Side-chain replacements in a minibinder against an immunity protein 35 domain-containing protein

The target is an immunity protein 35 domain-containing protein from Streptomyces.

Target sequence: MADGFIQWYREDVTTAVFAEQAEIFSEFGIKLIHPNRNAAVVLDIEGDDVLMSQEELGVLIGRRFATLTFNWWLTPDTNVIDTYEAVPVGRETQTLWLDGLCPDEVQRVESAVMAAATRLPVPTRAVIVDRRGISDPDAWDSVALWDGTGVPLLPDKVLAPDPIAERIRRSAPGLRKEDAGGGGLSLLVPRHDPAA

Starting binder sequence: GIRIIIRGAGGPPREIELIVDLDDDGNITTITVTVDGKTYTFTYEELEDIANIPELSDDEAEFIINDVRNIAEADPTKRRAVSFFINR

Backbone model:
């Protein structure tokens, strides 16, 4: 049972980009719309469910509220909490919480995020995978959000544009660049990929 | 009130706290901004004066002003979904 996260650092997410992301996630069986409730399930400030359409949630994303918390569904009973935060200067973070997922489900969420990061028309600054939750997601902000050099702990995987990936690799010599076939993104993995 | 934690722009992490209080009709009564240990209070009519907070960059001030406007314009039934409440 996982208790880790995927931290996704992005730029210029719009309503249209979010809709495209939802389509990509759907290819991996990960749905924004709960199959029995026929709505996106967003959490309010007291933690209660607010049901809205995908279009309504996309509008909120495009208006760049500071924080939104909502769900992605693998089954009607299996979910990923997504904490979406817009920050000044057109940047965004999403923390996708892997709590309670089995290894195949974790892999499916990872694959969906990696596919979205590669295929979407706006930049990904970094995808950080920490399957065991050994780091604090926000500790990655220095290197991934603000172009600093702080790497908190050795992650399970990083996908980032070459300049950001190189800064991470220099600060974390336990990572190696895996041959990912180009596209301006580098995949970093531990030199000895640990088993769970 | 609605309490929002905003990540400050720049190198080291810092947080900006935004508290928006509303009356029973859904009108904003008080906007409270805390940054670098200093607290500033505004009415909605004074919203643009947030740009005068010396601890904020222009980007940070515009982001906060945008958040407050979005709260003011939001459908009341959806307004609570755009932030979380971290205890009173």
């Amino acid at each position: 049972m996982a208790d880790g996260f995927i931290q996704w650092y992005r730029e210029d997410v719009t309503t249209a980009v979010f809709a495209e992301q939802a389509e990509i996630f759907s290819e991996f069986g990960i749905k924004l719309i709960h199959p029995n409730r026929n709505a996106a399930v967003v959490l309010d400030i007291e933690g209660d469910d607010v049901l809205m359409s995908q279009e309504e949630l996309g509008v909120l994303i495009g208006r760049r509220f500071a924080t939104l918390t909502f769900n992605w569904w693998l089954t009607p009973d299996t979910n990923v909490i997504d904490t979406y935060e817009a920050v000044p200067v057109g940047r965004e973070t999403q923390t996708l919480w892997l709590d309670g997922l089995c290894p195949d489900e974790v892999q499916r969420v990872e694959s969906a995020v990696m596919a979205a990061a590669t295929r979407l028309p706006v930049p990904t600054r970094a995808v950080i995978v920490d399957r065991r939750g050994i780091s604090d997601p926000d500790a990655w902000d220095s290197v991934a959000l603000w172009d600093g050099t702080g790497v908190p702990l050795l992650p399970d995987k990083v996908l980032a544009p070459d300049p950001i990936a190189e800064r991470i690799r220099r600060s974390a010599p336990g990572l190696r660049k895996e041959d990912a076939g180009g596209g301006g993104l580098s995949l970093l993995v531990p030199r000895h990929d640990p088993a769970a | 009130g609605i309490r929002i934690i905003i990540r400050g722009a720049g190198g080291p992490p810092r947080e900006i706290e935004l508290i928006v209080d509303l009356d029973d009709d859904g009108n904003i009564t008080t906007i409270t901004v805390t940054v670098d240990g200093k607290t500033y209070t505004f009415t909605y009519e004074e919203l643009e004066d947030i740009a005068n907070i010396p601890e904020l960059s222009d980007d940070e001030a515009e982001f906060i002003i945008n958040d407050v406007r979005n709260i003011a314009e939001a459908d009341p039934t959806k307004r609570r979904a755009v932030s979380f409440f971290i205890n009173r």

All structures and binding effects described here are model predictions, not experimental findings.

Trial 1 changes asparagine 70 to glutamine in the binder's second helix, and the variant is predicted to match the starting design. Either amide hydrogen bonds to the backbone of target Arg63 and rests against target Arg63 and Phe65, which suggests that the extra methylene adds little. Asn70 stays.

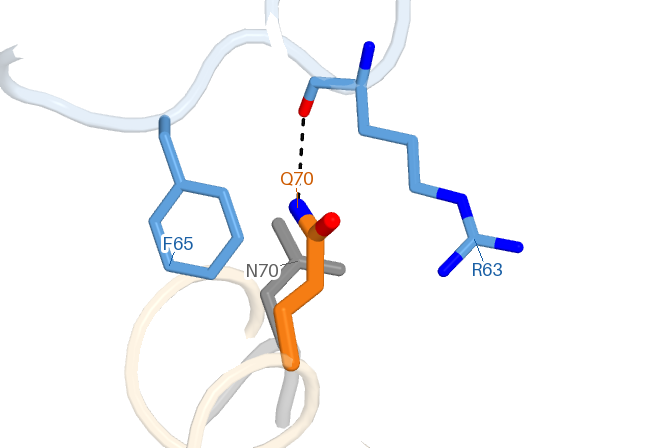
Asparagine 70 to glutamine, with the old side chain in gray, the new one in orange, and target Arg63 and Phe65 in blue. These views use one predicted model apiece and draw its polar contacts as dashes; the text follows the consensus of the predictions, so the two can differ.

Trial 2 combines glycine 10 to tyrosine, in a loop, with aspartate 59 to leucine and isoleucine 71 to tyrosine, in the second helix. The set is predicted to be binding-neutral. Tyr10 meets target Val89, but Leu59 largely gives up the contact that aspartate makes there, and Tyr71, like isoleucine, only grazes target Phe65. Gains and losses may cancel, and nothing is kept.

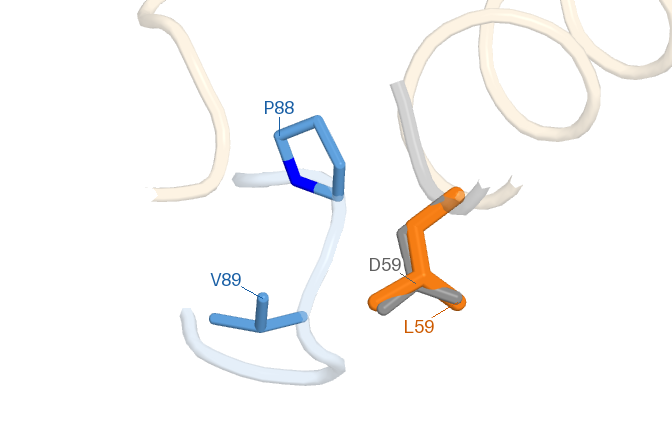
Aspartate 59 to leucine, beside target Pro88 and Val89.

In trial 3, changing arginine 7 to lysine in the first strand would seem to leave predicted affinity higher. Both residues lie against target Val87 and form salt bridges with an acidic cluster, target Glu85, Asp138 and Asp141. Binder Glu60 also gains contact with target Pro88. The more compact lysine may fit better, although such similar contacts do not settle the reason. Lys7 is carried forward.

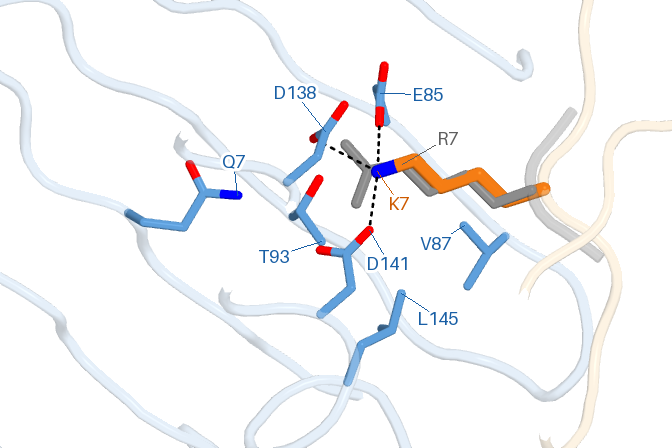
Arginine 7 to lysine, among target Glu85, Val87, Asp138 and Asp141.

Trial 4 changes glycine 8 to isoleucine in the first strand, alanine 9 to arginine in the following loop, and glutamate 73 to isoleucine in the second helix. Set against the best design so far, the variant is modelled as an equivalent binder. Arg9 reaches the acidic cluster and target Val87, while binder Lys7 loses target Glu85 and Val87. Likewise, Ile8 gains target Pro88 as binder Ile6 leaves it. The contacts appear mostly redistributed, and the replacements are dropped.

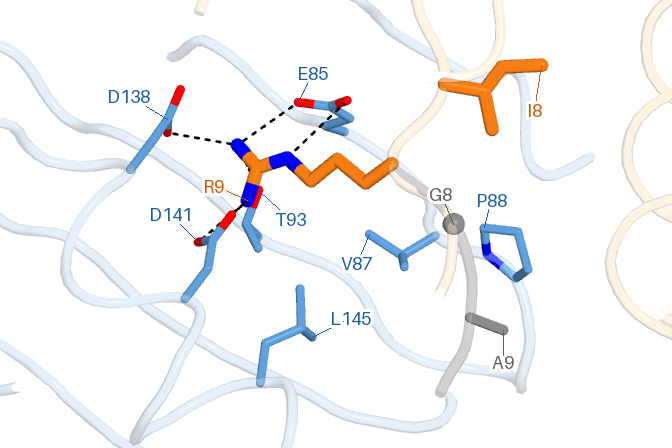
Alanine 9 to arginine and glycine 8 to isoleucine near target Glu85, Pro88, Asp138 and Asp141, with the old binder laid onto the new pose.

Trial 5 changes lysine 7 to isoleucine, valine 82 to tryptophan in the third helix, and arginine 88 to lysine at the C-terminus. If these go ahead, the best design so far is expected to remain the better binder. The variant cannot be placed reliably on the target, so its contacts are unknown. Isoleucine cannot supply the salt bridges of Lys7, a plausible cause that this combination does not isolate.

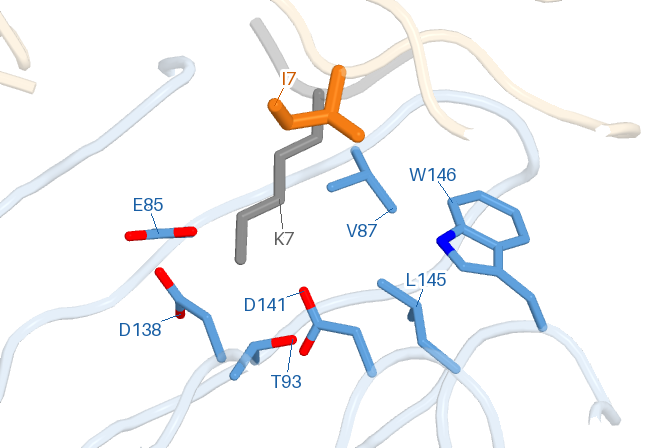
Lysine 7 to isoleucine, with target Glu85, Asp138 and Asp141.

Trial 6, alanine 9 to tryptophan with valine 82 to tryptophan, is a predicted gain for binding. Trp9 sets a broad aromatic surface against target Trp146, whereas Trp82 only brushes target Phe65 and lacks valine's contact with target Leu60. The binder shifts, its Asn70 adding a hydrogen bond to target Arg63 and its Phe84 reaching target Val42. The aromatic pairing may help, but the credit cannot be divided. Both tryptophans are kept.

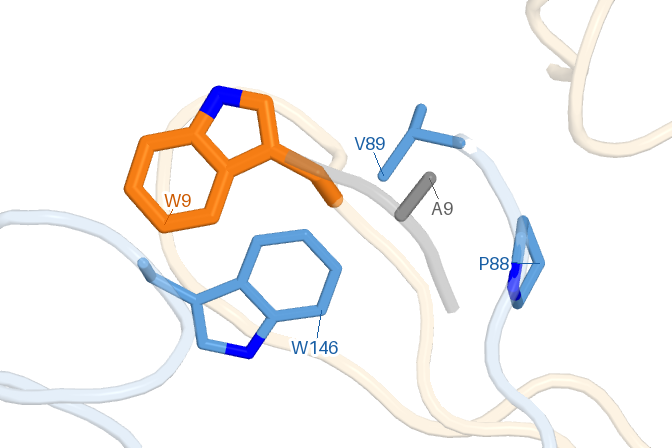
Alanine 9 to tryptophan, beside target Pro88, Val89 and Trp146.

Trial 7 changes aspartate 59 to alanine, asparagine 70 to aspartate and tryptophan 82 to isoleucine, which appears to leave computed affinity lower. In a shifted pose, Ile82 settles against target Phe65, but Ala59 hardly reaches target Val89 and Asp70 loses the hydrogen bonds to target Arg63. Aspartate lacks the amide that can donate to a backbone carbonyl, which may contribute. None is retained.

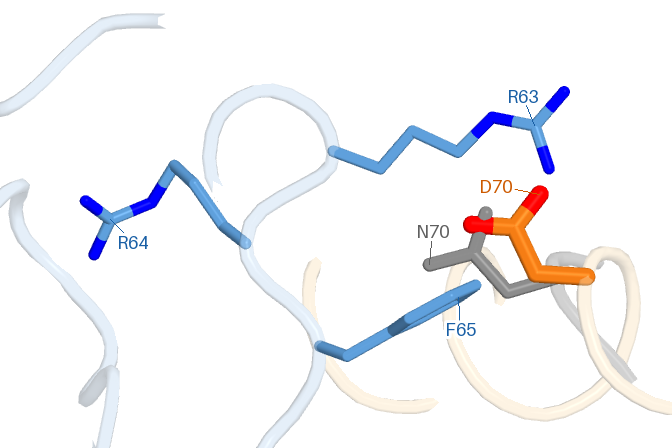
Asparagine 70 to aspartate, beside target Arg63, Arg64 and Phe65.

Trial 8 changes aspartate 59 to glycine and glutamate 60 to arginine in the second helix. Against the best design so far, this variant is predicted to be a far weaker binder. The original residues lie against target Val89 and Pro88, respectively, and the variant has no dependable bound arrangement. Glycine may loosen the helix and the charge reversal may be unfavorable, but neither effect is tested alone.

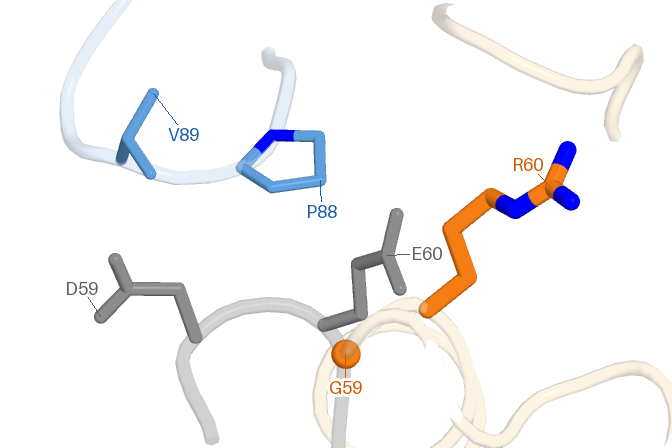
Glutamate 60 to arginine and aspartate 59 to glycine, with target Pro88 and Val89.

Trial 9 changes phenylalanine 85 to aspartate and isoleucine 86 to valine in the C-terminal loop. With these made, the best design so far is still predicted to bind better. Phe85 covers target Phe65 and Ala66, and Ile86 meets target Ile45, but neither replacement holds a lasting contact and the binder moves. Removing nonpolar surface and adding a charge probably suits these hydrophobic partners poorly.

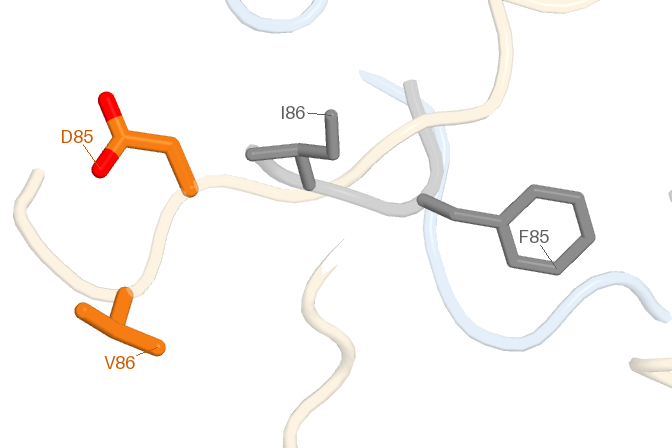
Phenylalanine 85 to aspartate and isoleucine 86 to valine, with the old binder laid onto the new pose.

Trial 10 combines phenylalanine 63 to glutamate and asparagine 70 to leucine, in the second helix, with serine 83 to aspartate in the C-terminal loop. This is a large predicted loss for binding, and no trustworthy complex emerges. Glutamate would put a charge where Phe63 sits against nonpolar target Ala66, Ala86, Val87 and Pro88, and aspartate would put another beside target Ile45. A leucine side chain cannot hydrogen bond to target Arg63. Any of these could contribute, and all are discarded.

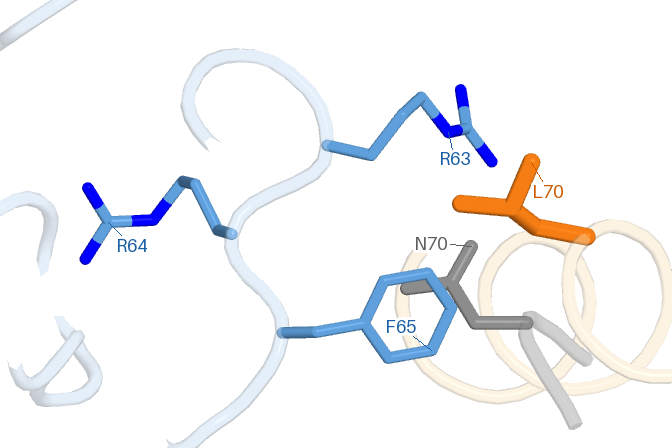
Asparagine 70 to leucine, with target Arg63, Arg64 and Phe65.

Trial 11 changes tryptophan 9 to proline, arginine 80 to lysine in the third helix, and serine 83 to leucine. It would seem that these leave modelled affinity lower. Pro9 still meets target Trp146 and Leu83 still meets target Ile45, but Lys80 trades salt bridges with target Asp44 and Asp48 for one with target Glu46. The binder shifts and its Phe84 and Phe85 shed hydrophobic contacts, which may account for the decline. The set is dropped.

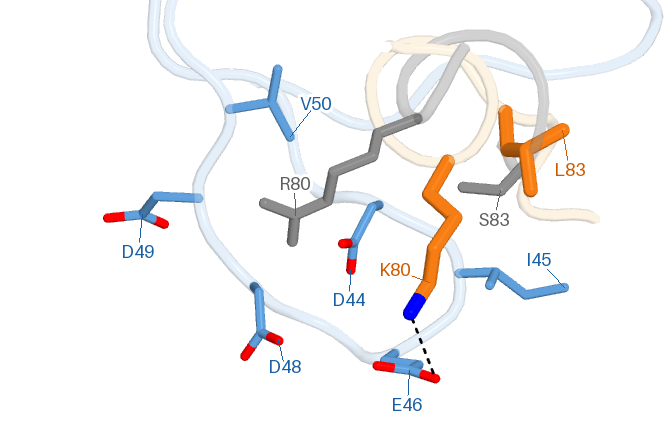
Arginine 80 to lysine and serine 83 to leucine, near target Asp44, Ile45, Glu46 and Asp48.

Trial 12 changes lysine 7 to arginine, arginine 69 to proline and isoleucine 86 to lysine. Compared with the best design so far, the variant is computed to be a much weaker binder, and its position on the target is uncertain. Arg7 reverses the gain of trial 3. Arg69 has no stable target contact, but proline there could disrupt the second helix, while Lys86 puts a charge where isoleucine meets target Ile45.

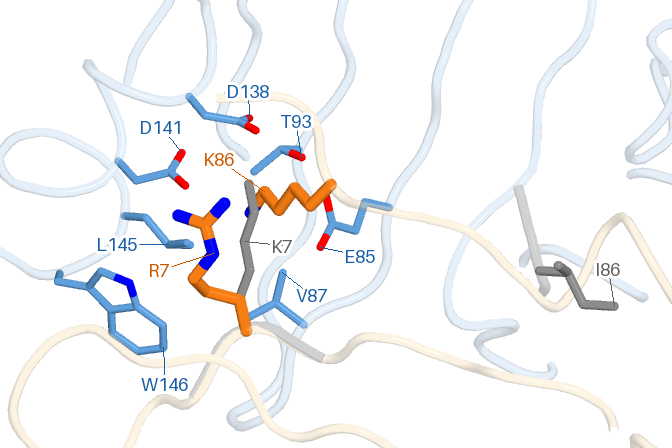
Lysine 7 to arginine and isoleucine 86 to lysine, with target Glu85, Asp138 and Asp141 and the variant laid onto the earlier pose.

Trial 13 changes alanine 74 to leucine, just after the second helix, tryptophan 82 to valine, and phenylalanine 84 to threonine in the C-terminal loop. If these go ahead, the best design so far is predicted to be outperformed. The binder repositions so that its Leu74, Val82 and Ile71 all press against target Phe65, which Ala74 misses and Trp82 only skims. Thr84 gives up phenylalanine's broad contact with a patch including target Val42, Val50 and Met52. Better enclosure of target Phe65 may outweigh that loss. All three replacements are kept.

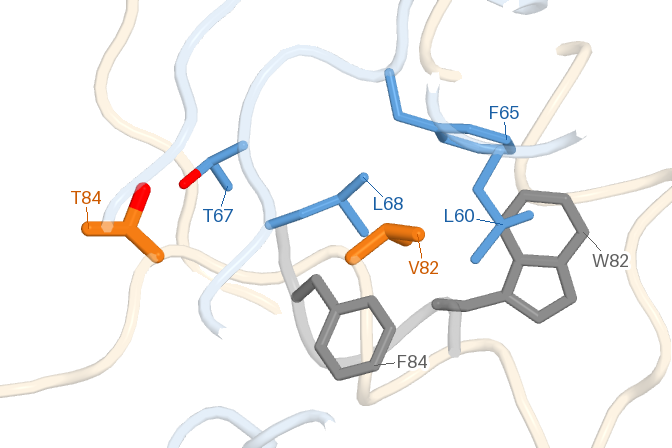
Phenylalanine 84 to threonine and tryptophan 82 to valine near target Leu60, Phe65, Thr67 and Leu68, with the old binder laid onto the new pose.

Trial 14, lysine 7 to isoleucine with asparagine 70 to glutamine and serine 83 to glutamine, is a large computed loss for binding. Ile7 forfeits the salt bridges to the acidic cluster. Gln70 still bonds to the backbone of target Arg63, and Gln83 makes a backbone hydrogen bond with target Ile45 as binder Ile86 loses its own. Since Gln70 is neutral in trial 1, the missing lysine charge is the likeliest cause, though not an isolated one. Nothing is carried forward.

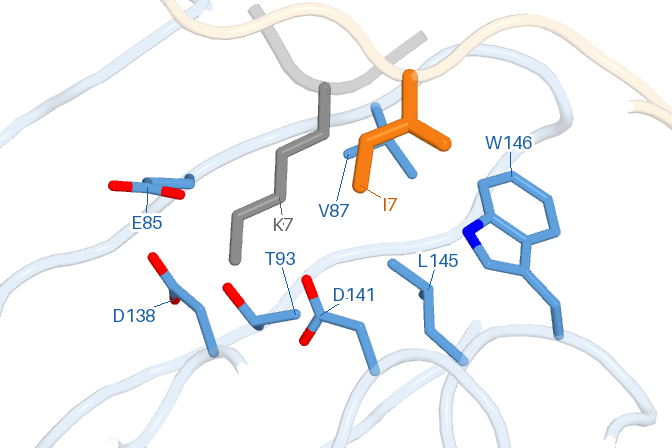
Lysine 7 to isoleucine, among target Glu85, Asp138, Asp141 and Trp146.

Trial 15 changes isoleucine 5 to serine in the first strand, glycine 11 to glutamate in the following loop, and glutamate 15 to arginine in the second strand. Together they appear to leave predicted affinity higher. None of the old residues engages the target consistently. Now Glu11 hydrogen bonds to target Ser142, Arg15 forms salt bridges with target Glu85 and Asp138, and Ser5 just reaches target Glu85. Exchanging a negative charge for a positive one beside the acidic cluster plausibly helps, and the three are retained together.

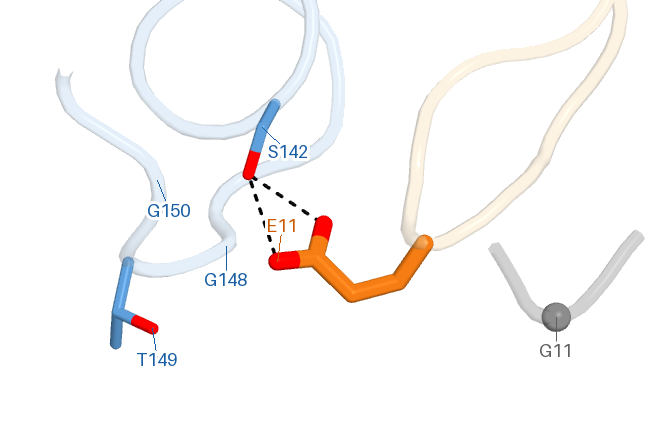
Glycine 11 to glutamate near target Ser142 and Thr149, with the old binder laid onto the new pose.

In trial 16, the serine 83 to asparagine variant, set against the best design so far, is predicted to be an equivalent binder. Both small polar residues lie against target Ile45, whose hydrocarbon side chain presumably offers the amide nothing extra. Ser83 stays.

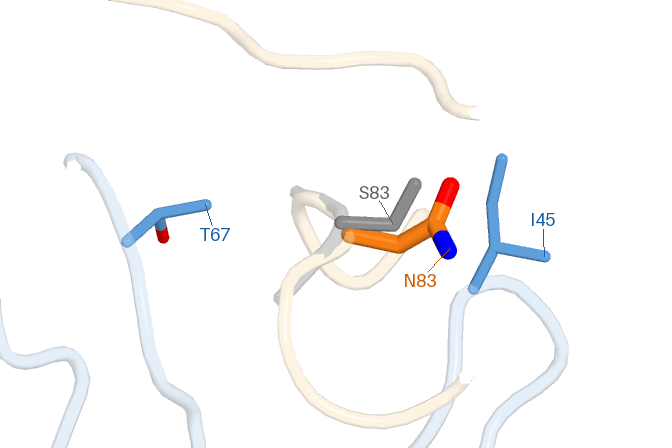
Serine 83 to asparagine, beside target Ile45 and Thr67.

Trial 17 changes glutamate 11 to asparagine and, in the third helix, alanine 81 to tryptophan and valine 82 to isoleucine. If these are made, the best design so far is expected to remain the better binder. Trp81 extends alanine's contact with target Val50 to target Met52, and Ile82 stays on target Phe65. However, Asn11 loses the hydrogen bond to target Ser142, binder Arg80 loses its salt bridge with target Asp44, and binder Ile71 leaves target Phe65. The added bulk may displace useful neighbors.

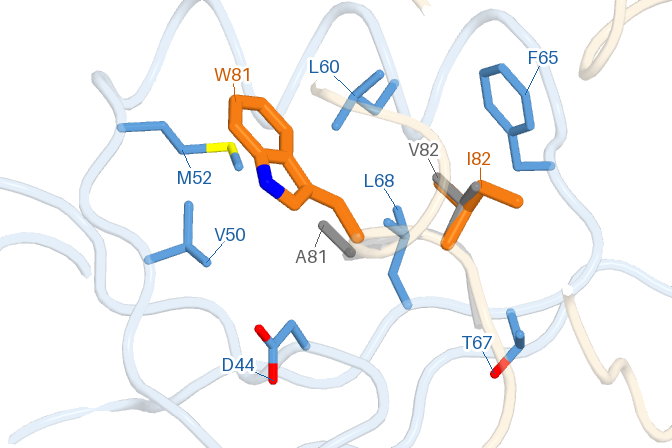
Alanine 81 to tryptophan and valine 82 to isoleucine, near target Asp44, Val50, Met52 and Phe65.

Trial 18, valine 82 to histidine, is a predicted loss for binding. His82 keeps contact with target Phe65, reaches target Thr67 and hydrogen bonds to the backbone of target Ala66. Yet binder Ile71 again leaves target Phe65, and the backbone of binder Gly8 loses its hydrogen bond to target Trp146. The new bond may not repay these losses and the cost of placing a polar ring in nonpolar surroundings. Val82 stays.

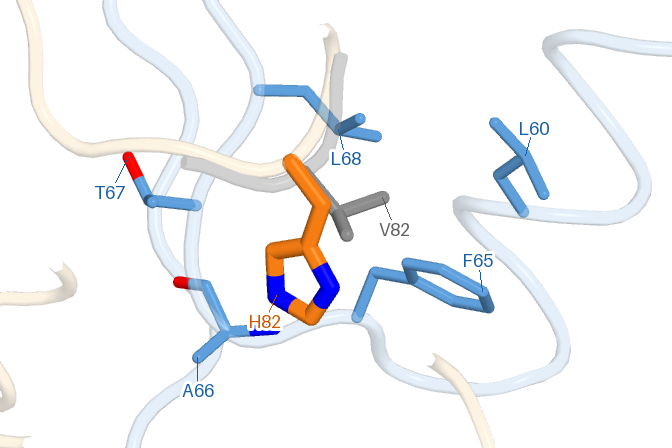
Valine 82 to histidine, with target Phe65, Ala66 and Thr67.

The best design overall is that of trial 15, which is predicted to bind far better than the start and has a confidently modelled interface. It differs from the start by Ser5, Lys7, Trp9, Glu11, Arg15, Leu74 and Thr84.

Final binder sequence: GIRISIKGWGEPPRRIELIVDLDDDGNITTITVTVDGKTYTFTYEELEDIANIPELSDDEAEFIINDVRNIAELDPTKRRAVSTFINR

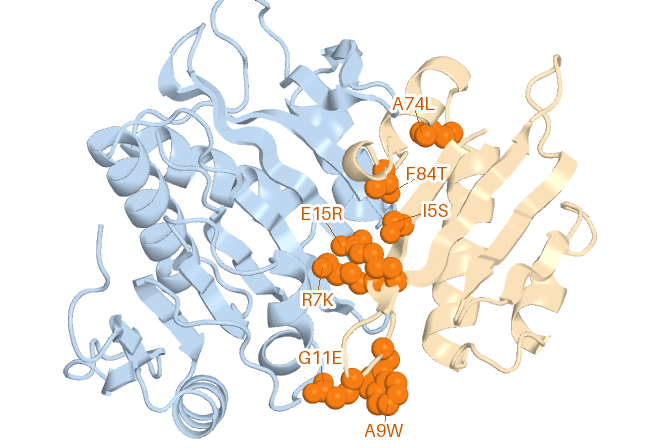
The whole final complex, with the target in pale blue, the binder in pale orange, and side chains that differ from the start as orange spheres.

The predictions favor a binder that brings positive charge to target Glu85, Asp138 and Asp141, with lysine preferred over arginine at position 7 and an arginine at 15. They also favor nonpolar cover for the target's hydrophobic surfaces: aliphatic residues at 71, 74 and 82 around target Phe65, phenylalanine at 63 against target Ala66 and Ala86 to Pro88, and tryptophan at 9 against target Trp146. Polar support comes from an amide at 70 for the backbone of target Arg63, glutamate at 11 for target Ser142, and arginine at 80 for target Asp44.

The predictions disfavor histidine at binder position 82. On the less direct evidence of combined replacements, they also argue against removing the charge at 7, putting charges at 63, 85 or 86, losing the amide at 70, enlarging 81 and 82 together, and placing glycine or proline in the second helix.